A phenylalanine, next to a second one on the same strand, lies amid the binding site on the target, a ribosome maturation factor RimM PRC barrel domain-containing protein from a Cloacimonadota bacterium. A 73-residue minibinder meets this site with its second and third helices and their connecting loop. All structures and outcomes here come from computation, and no affinity is measured.

Target sequence: MQFSDLIGIGKLGGKEADGFYPVLVKSDYRPILLNIRDVYLIFNSDRVFFVTISEIEETGRKLRIKFAEDGIDEERQKHREVKIAIPKQESSKSLPESVIGFTAFFEGRNLGKITGFFHNNAQYVLEITDTQDEEILIPWVEHYIGKIDSDKEELTLLNMNELLDIQ

Starting binder: SSEEIVKKLIEEMEREGKEALANNKPFDPTPIKQKINELANKALSIDQALELYKALKEIRIKYNIKLLQKLRR

A model of the two together, with the target as the first chain:
């Protein structure tokens, strides 16, 4: 992943006494921020942290975020402006509803039908029912989700050997 | 070297993921995130840190889904 793959979605304020950081989020990205667990903090083009959102506090339009990692405030204090960013591919990702009923393929092999999805507080997860009525769980992320062919109602999966070995 | 640090951190991610799965626990990436954050723009280039962050996110996703699948069976 390169720095150019990140898109700024907001700005991080200074740490408050209760450990929360006020955040200013572009309105289009507010729903995304409320549903993800990981963000990047861009201090400059050579200094980027990957951090975990441990708590979000929403009071009207105001958002405050607490992070799980140490050392963020020490770095924050050195910079006048800190951007909150996510990967560009996560900013425009379609919802899994569009592929319900599609047939999932991996390396030409029919894995079954996409019967549903859920959100696990980090990302959406597809539910696939195979021909043996066994459930396969697929994270709705670029690493595992390849080409979507809406005309054929087919979804190509990637890297499934990593997941299928458990089964 | 910085290449050696990257290799060792990737090995640590995989090891910690396997251990969490074996213990029926979610993978917690926070300790490794802290290590990478501390090394970024010092012992590691920005490109190396970003590569490690992407790998860490993928490891967490992989092992937490493997855990869900294991527990639902």
């Amino acid at each position: 992943m390169q720095f150019s793959d990140l898109i700024g979605i907001g700005k991080l304020g200074g740490k408050e006494a209760d450990g929360f950081y006020p955040v200013l989020v572009k309105s289009d990205y507010r729903p995304i921020l409320l549903n993800i667990r990981d963000v990047y903090l861009i201090f400059n083009s050579d200094r980027v942290f990957f951090v975990t959102i441990s708590e979000i506090e929403e009071t009207g339009r105001k958002l405050r975020i607490k992070f799980a990692e140490d050392g963020i405030d020490e770095e924050r204090q050195k910079h006048r402006e800190v951007k909150i960013a996510i990967p560009k591919q996560e900013s425009s990702k379609s919802l899994p509803e569009s592929v319900i009923g599609f047939t999932a393929f991996f390396e030409g092999r029919n894995l079954g039908k996409i019967t549903g999805f859920f959100h696990n507080n980090a990302q959406y997860v597809l539910e696939i029912t195979d021909t043996q009525d066994e459930e396969i769980l697929i994270p709705w992320v670029e690493h595992y989700i390849g080409k979507i062919d809406s005309d054929k109602e087919e979804l190509t999966l990637l890297n499934m050997n990593e997941l299928l070995d458990i089964q | 070297s910085s290449e050696e640090i990257v290799k060792k951190l990737i090995e640590e991610m995989e090891r910690e993921g396997k251990e969490a799965l074996a213990n029926n626990k979610p993978f917690d990436p926070t300790p490794i995130k802290q290590k990478i954050n501390e090394l970024a723009n010092k012992a590691l280039s920005i490109d190396q840190a970003l590569e490690l962050y992407k790998a860490l996110k993928e490891i967490r996703i992989k092992y937490n889904i493997k855990l869900l699948q294991k527990l639902r069976r």

Each trial alters the parent sequence, meaning the best design so far. Substitutions and headings refer to binder positions.

## Trial 1: positions 42, 62 and 72

Carrying p.Lys42Tyr/p.Lys62Ile/p.Arg72His, the binder is predicted to bind worse than the parent sequence. Tyr42 removes a positive charge near target Arg47 but finds no stable partner, and Ile62 only grazes target Glu162, against which lysine packed. Shorter and mostly uncharged, His72 loses the arginine's salt bridges to target Glu127 and Glu135, a plausible but unseparated cause.

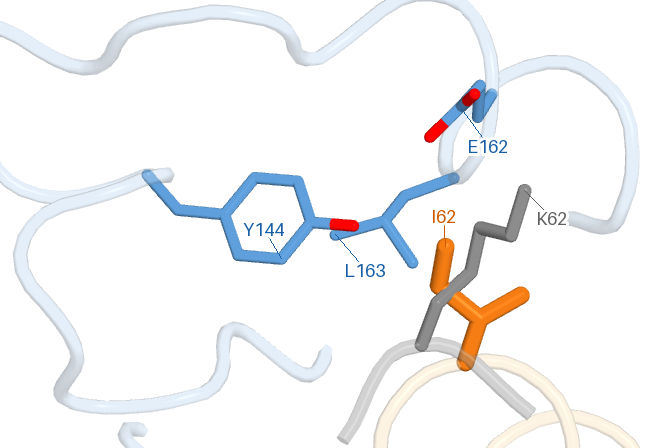
The p.Lys62Ile site with target Tyr144, Glu162 and Leu163, showing the old side chain in gray, the new in orange and target residues in blue. The close-ups each come from a single predicted structure, whose polar contacts are dashed; the text follows the consensus of the predictions, so the two can differ.

## Trial 2: positions 34, 41 and 51

Once p.Gln34Ser/p.Asn41Gln/p.Glu51Val is in the sequence, predicted affinity is lower. The short Ser34 scarcely reaches target Glu69 and Asp70, where glutamine packed. In the loop, residue 41 moves from target Asp46 to Arg47 and Phe49, while residue 51 remains marginal. Binder Asn37 loses its backbone hydrogen bond to target Arg47, so a disturbed loop region may contribute.

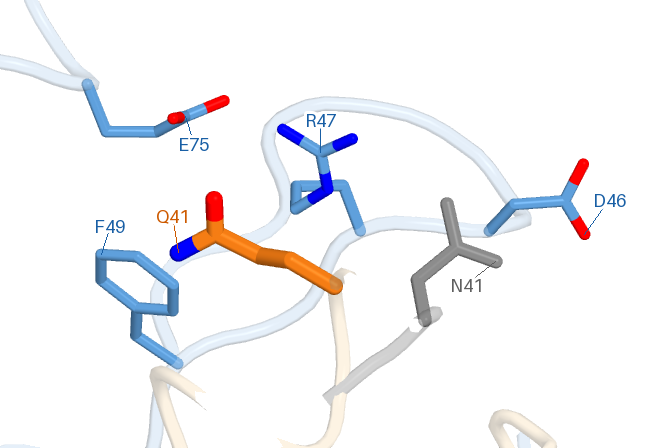
The p.Asn41Gln site with target Asp46, Arg47, Phe49 and Glu75.

## Trial 3: position 30

For p.Thr30Lys, the computed verdict is a loss. Threonine on the second helix packs against target Ala68 and Glu69, whereas lysine retains only Ala68 and forms no salt bridge with the glutamate. A long, flexible side chain appears to fit this spot less well than a compact one.

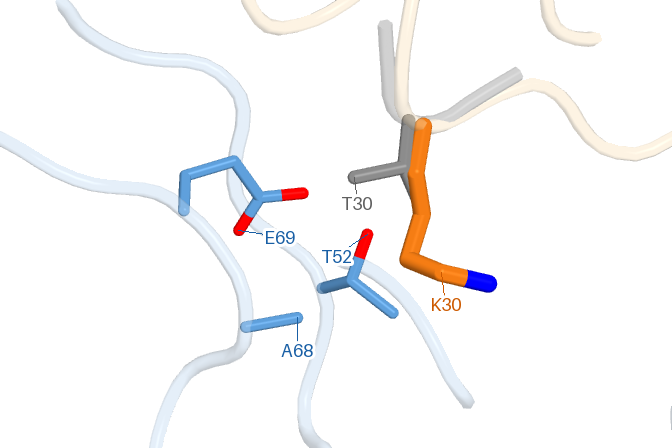
The p.Thr30Lys site with target Thr52, Ala68 and Glu69.

## Trial 4: positions 50, 53 and 58

The predicted outcome for p.Leu50Met/p.Tyr53Leu/p.Glu58Gln, relative to the parent sequence, is a large loss. Met50 keeps the leucine's contacts and adds target Leu6, and Gln58 stays against target His143. Tyr53 lay against target Tyr40, Phe49 and Phe50 and hydrogen-bonded to the Val48 backbone, but Leu53 reaches only Phe50. Removing a ring from this aromatic cluster is the likeliest cause.

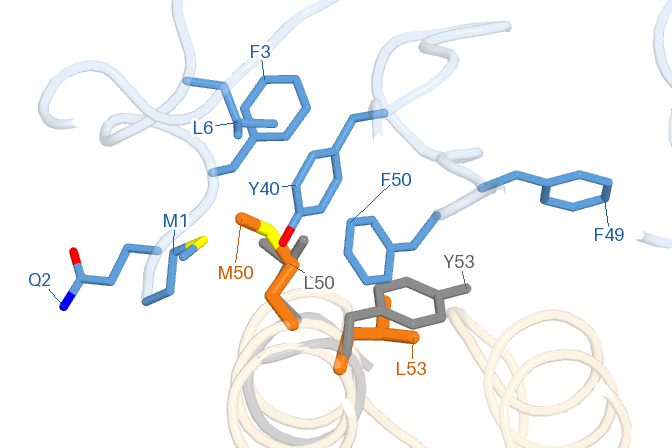
The p.Leu50Met/p.Tyr53Leu sites with target Met1, Gln2, Phe3, Leu6, Tyr40, Phe49 and Phe50.

## Trial 5: position 30

Carrying p.Thr30Val, the binder is predicted to bind better, and this design becomes the parent sequence. Valine preserves the branched shape of threonine and its packing on target Ala68 and Glu69, with a methyl replacing the hydroxyl. A nonpolar group is probably cheaper to bury here, although small contact shifts at binder Lys66 and Arg72 also accompany the change.

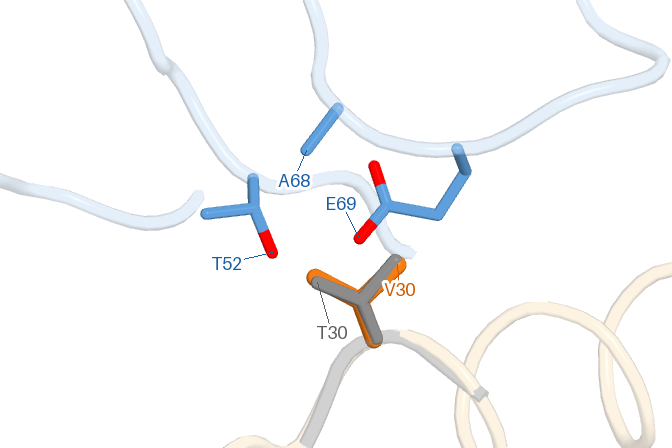
The p.Thr30Val site with target Thr52, Ala68 and Glu69.

## Trial 6: positions 33, 47 and 50

With p.Lys33Gln/p.Asp47Ala/p.Leu50Ala in place, expected affinity is much lower. Gln33 makes hydrogen bonds but cannot reproduce the lysine's salt bridge to target Asp38, with which binder Lys57 now pairs. Ala50 gives up the leucine's packing on target Met1, Gln2, Phe3 and Tyr40. Residue 47 was peripheral already, so the lost charge, the lost nonpolar bulk or both are more likely responsible.

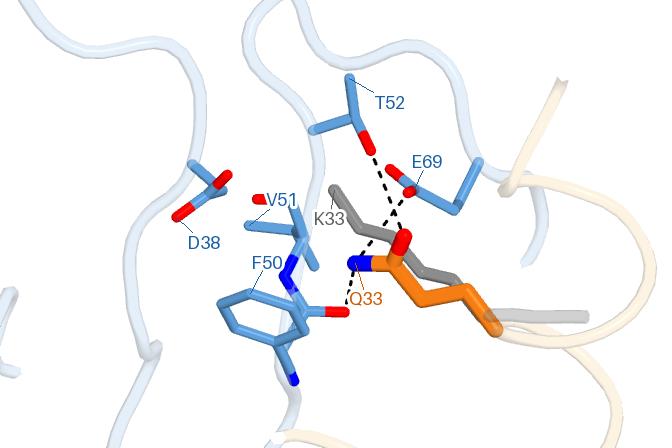
The p.Lys33Gln site with target Asp38, Phe50, Val51, Thr52 and Glu69.

## Trial 7: positions 30, 46 and 62

Modelling p.Val30Phe/p.Ile46Met/p.Lys62Met returns a large loss. Met46 adds target Phe3 and Arg47 to the isoleucine's contacts, and Met62 still packs on target Glu162. Phe30, however, loses target Ala68, while nearby binder Gln34 releases target Asp70. The ring may be too bulky to let the second helix settle, though it is not tested alone.

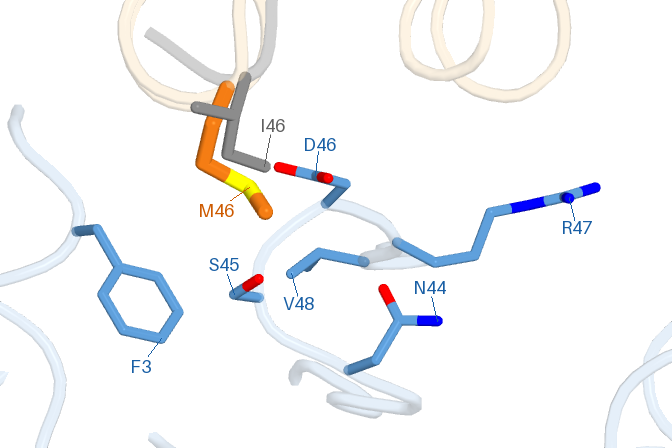
The p.Ile46Met site with target Phe3, Asn44, Ser45, Asp46, Arg47 and Val48.

## Trial 8: positions 30, 66 and 72

For p.Val30Ala/p.Lys66Arg/p.Arg72Ala, the predicted outcome against the parent sequence is a large loss. Ala30 falls short of target Ala68 and Glu69, and Ala72 forfeits both packing on target Phe118 and the salt bridges to Glu127 and Glu135. Arg66 keeps the lysine's hydrogen bond to the target backbone at Glu162, but not at Asp165. The binder seems to lose its hold at both ends.

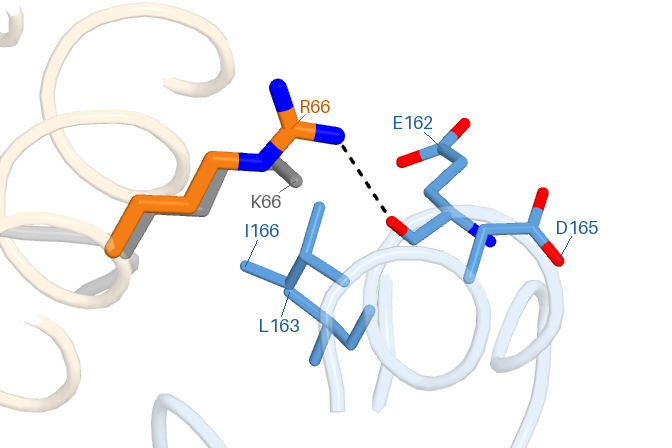
The p.Lys66Arg site with target Glu162, Leu163, Asp165 and Ile166.

## Trial 9: positions 34, 62 and 65

Carrying p.Gln34Glu/p.Lys62Met/p.Ile65Thr, the binder is expected to bind better, and all three substitutions pass into the parent sequence. Glu34 keeps the hydrogen bond to the backbone of target Asp70, despite their like charges, and adds packing on Glu69. Met62 rests on target Glu162 as lysine did. The smaller Thr65 retains target Leu137 and Pro139 and exchanges Val125 for Leu163, which binder Lys66 now also touches. The third helix may be better seated, but no substitution can take individual credit.

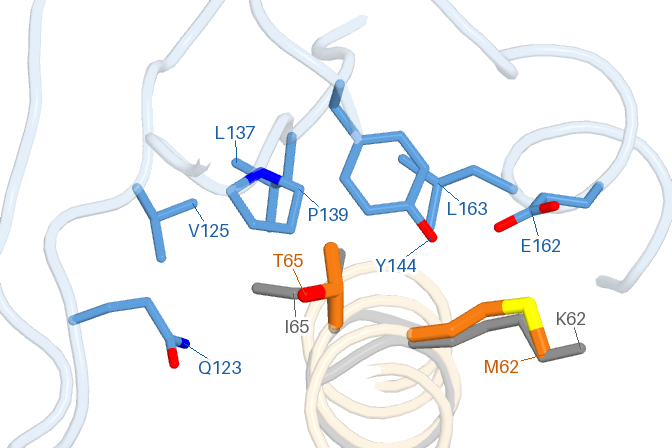
The p.Ile65Thr/p.Lys62Met sites with target Gln123, Val125, Leu137, Pro139, Tyr144, Glu162 and Leu163.

## Trial 10: positions 46, 53 and 60

Once p.Ile46Ala/p.Tyr53Phe/p.Arg60Glu is introduced, predicted affinity is higher, and the set is carried forward. Phe53 stays in the aromatic cluster and packs on target Val48 in place of the tyrosine's hydrogen bond. Ala46 leaves target Asp46 and Val48 for Phe3. The charge reversal at 60 trades a salt bridge with target Asp38 for one with Arg37, though Asp38 remains close. Binder Glu38 and Asn41 gain hydrogen bonds involving the backbone, to target Arg47 and Ser45 respectively, suggesting that the combination improves the fit around the loop.

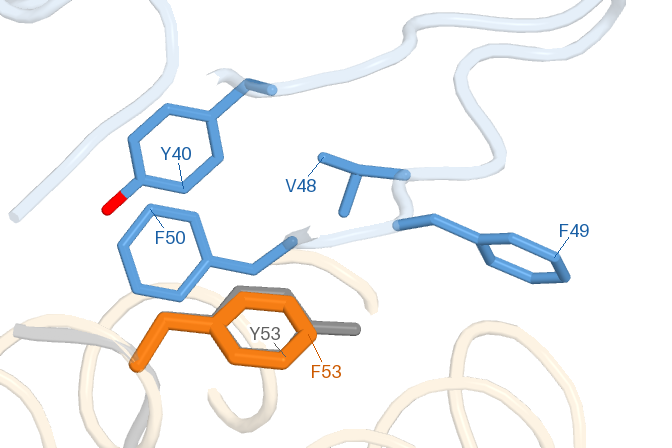
The p.Tyr53Phe site with target Tyr40, Val48, Phe49 and Phe50.

## Trial 11: position 40

For p.Ala40Lys, the computed verdict is neutral, and the parent sequence stands. This loop position loses its backbone hydrogen bond to target Arg47 and brings a positive charge near target Lys78. Binder Leu39 takes up a backbone bond to Arg47, so local rearrangement may absorb the change.

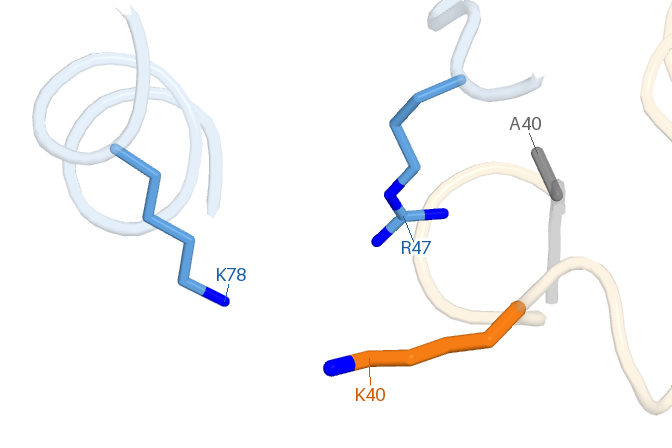
The p.Ala40Lys site with target Arg47 and Lys78, the old binder laid onto the new pose.

## Trial 12: positions 50, 51 and 60

The predicted outcome for p.Leu50Val/p.Glu51Ala/p.Glu60Gln is essentially that of the parent sequence, which is retained. Val50 loses target Tyr40 but still covers Met1, Gln2, Phe3 and Val48. Ala51 drops a hydrogen bond to the target Met1 backbone, while binder Asp47 gains one to that of Phe3. Gln60 removes both the attraction to target Arg37 and the repulsion from Asp38, effects that may cancel.

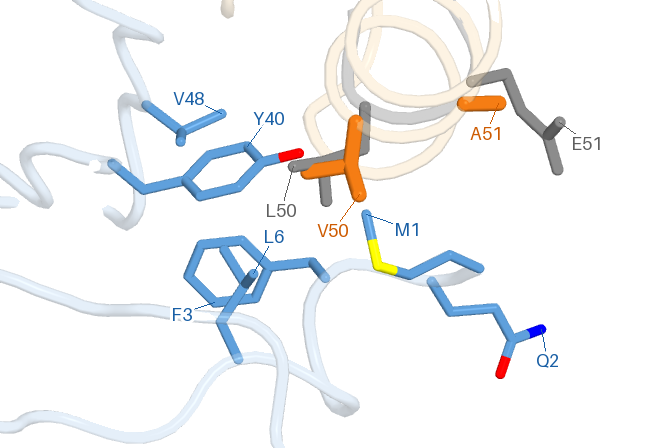
The p.Leu50Val/p.Glu51Ala sites with target Met1, Gln2, Phe3, Leu6, Tyr40 and Val48.

## Trial 13: position 58

Carrying p.Glu58Val, the binder is predicted to bind like the parent sequence, so the substitution is not kept. Valine packs on target His143, which glutamate only brushed, while binder Glu60 loses its salt bridge to target Arg37. These changes either offset each other or matter little.

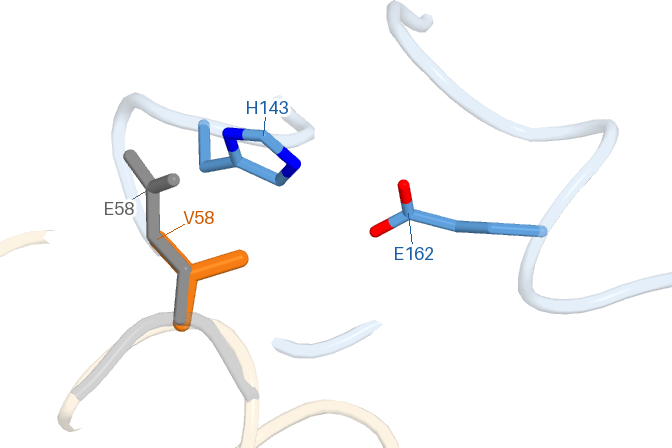
The p.Glu58Val site with target His143 and Glu162.

## Trial 14: positions 40, 51 and 60

With p.Ala40Leu/p.Glu51Asn/p.Glu60Pro in the sequence, modelled affinity is much lower. Asn51 preserves the bond to the target Met1 backbone. Leu40 reaches target Phe49, but the backbone hydrogen bonds linking binder residues 37, 38 and 40 to target Arg47 disappear. Pro60 loses the salt bridge to target Arg37 and, lacking an amide hydrogen, probably distorts the third helix. Either disturbance could account for the result.

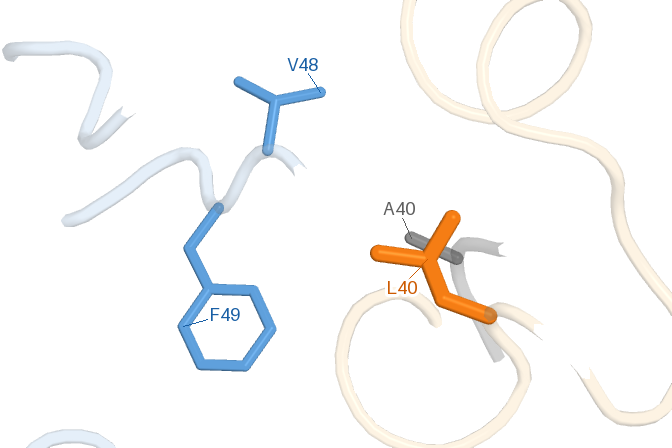
The p.Ala40Leu site with target Val48 and Phe49.

## Trial 15: positions 21, 30 and 50

Evaluating p.Leu21Ile/p.Val30Tyr/p.Leu50Tyr gives a large predicted loss. Residue 21, on the first helix, stays clear of the target. Tyr30 replaces packing on target Ala68 with a backbone hydrogen bond, and binder Glu34 loses contacts with target Glu69 and Asp70. Tyr50 reaches target Leu6 but abandons Met1, Gln2 and Val48. Both rings may be oversized for sites that suit aliphatic residues.

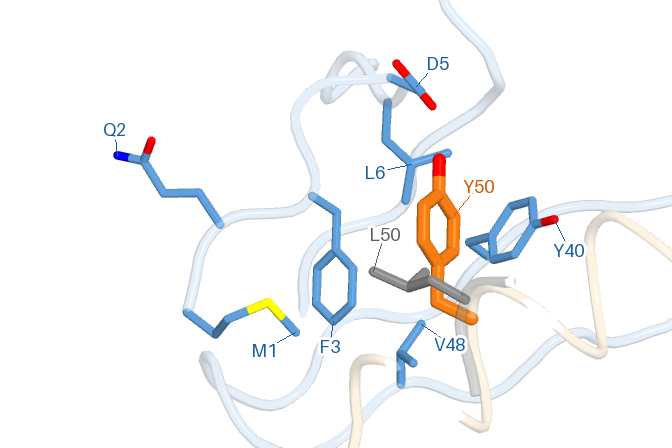
The p.Leu50Tyr site with target Met1, Gln2, Phe3, Asp5, Leu6, Tyr40 and Val48.

## Trial 16: position 38

The computed outcome for p.Glu38Thr is no appreciable change, leaving the parent sequence in place. Threonine on the second helix makes no lasting target contact, and the glutamate's backbone hydrogen bond to target Arg47 is lost. That bond appears dispensable while binder Asn37 and Ala40 keep theirs.

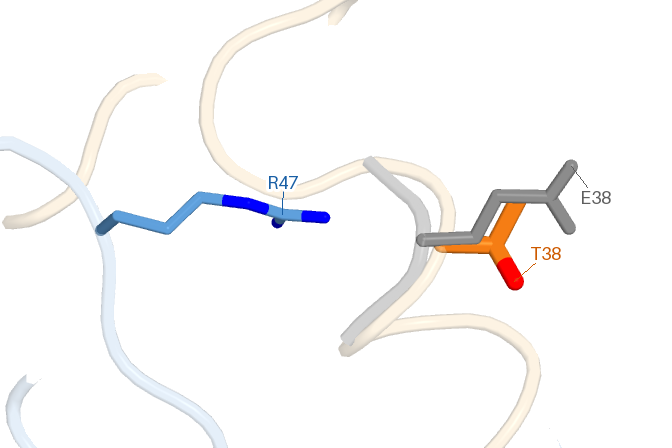
The p.Glu38Thr site with target Arg47.

## Trial 17: positions 42, 58 and 65

Carrying p.Lys42Tyr/p.Glu58Asn/p.Thr65Trp, the binder is expected to bind worse than the parent sequence. Tyr42 again finds no partner, and residue 58 remains barely in touch with target His143. Trp65 adds packing on target Ile166 and a hydrogen bond to the Leu137 backbone, but binder Lys66 and Gln69 lose their bonds to the backbone of target Glu162 and Glu135. The indole may gain contacts at its neighbours' expense.

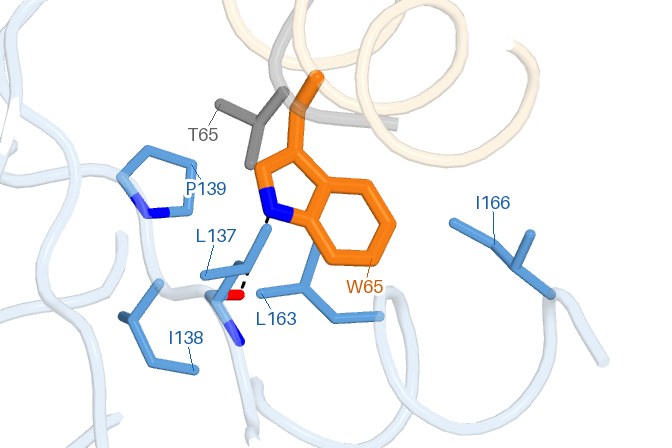
The p.Thr65Trp site with target Leu137, Ile138, Pro139, Leu163 and Ile166.

## Trial 18: positions 46, 53 and 72

Once p.Ala46Val/p.Phe53Pro/p.Arg72Tyr is present, predicted affinity is much lower. Val46 shifts from target Phe3 to Asp46. Pro53 loses target Val48 and Phe49 and places a helix breaker at the aromatic cluster. Tyr72 offers a hydrogen bond to target Glu135 in place of the arginine's salt bridges and packing. The latter two substitutions are both plausible causes.

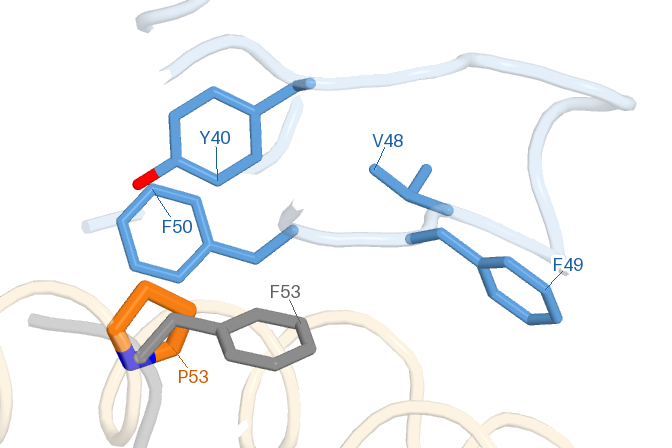
The p.Phe53Pro site with target Tyr40, Val48, Phe49 and Phe50.

## Trial 19: position 34

For p.Glu34Gly, the modelled verdict is neutral, and the parent sequence is kept. Glycine gives up the packing and hydrogen bond at target Asp70 and hardly touches Glu69, but it also removes a like-charge repulsion, and binder Val30 gains target Thr52. This side chain seems to contribute little on balance, so shortening it need not explain trial 2.

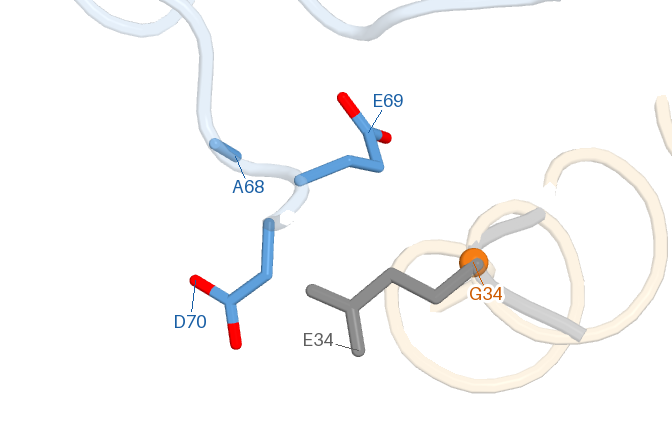
The p.Glu34Gly site with target Ala68, Glu69 and Asp70.

## The resulting design

The best design is that of trial 10, which carries p.Thr30Val/p.Gln34Glu/p.Ile46Ala/p.Tyr53Phe/p.Arg60Glu/p.Lys62Met/p.Ile65Thr. It is predicted to bind far better than the starting binder, and its interface is modelled with confidence.

Final binder: SSEEIVKKLIEEMEREGKEALANNKPFDPVPIKEKINELANKALSADQALELFKALKEIEIMYNTKLLQKLRR

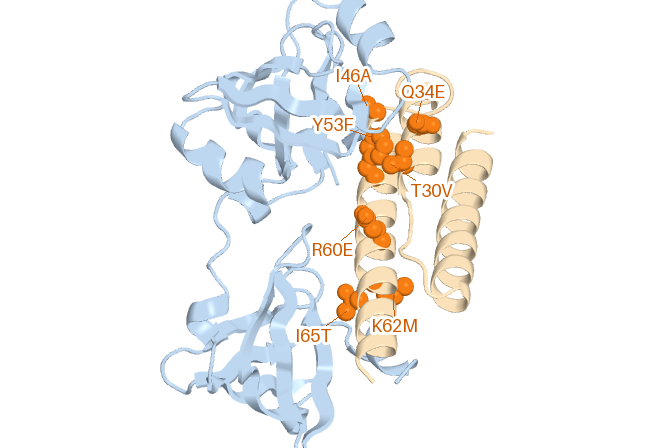
The whole final complex, with the target in pale blue, the binder in pale orange and side chains that differ from the start as orange spheres.

## What the target asks of a binder

The predictions favor a compact, branched, nonpolar residue at binder position 30, against target Ala68 and Glu69. Valine there is the only gain traced to a single substitution, so the remaining preferences rest largely on combinations. They point to an aromatic ring at 53, among target Tyr40, Phe49 and Phe50, and to leucine or valine at 50, beside target Phe3. Positive charges suit position 33, facing target Asp38, and position 72, facing target Glu127 and Glu135. A modest side chain at 65 fits target Leu137 and Pro139 while leaving binder Lys66 and Gln69 their bonds to the target backbone. Binder Asn37 keeps its backbone bond to target Arg47 in every improved design.

Positions 34, 38, 40 and 58 each tolerate the single substitution tried alone. The predictions argue against lysine at 30, alanine or aromatic residues at 30 and 50, tryptophan at 65, proline within the third helix, and removal of the ring at 53 or the arginine at 72.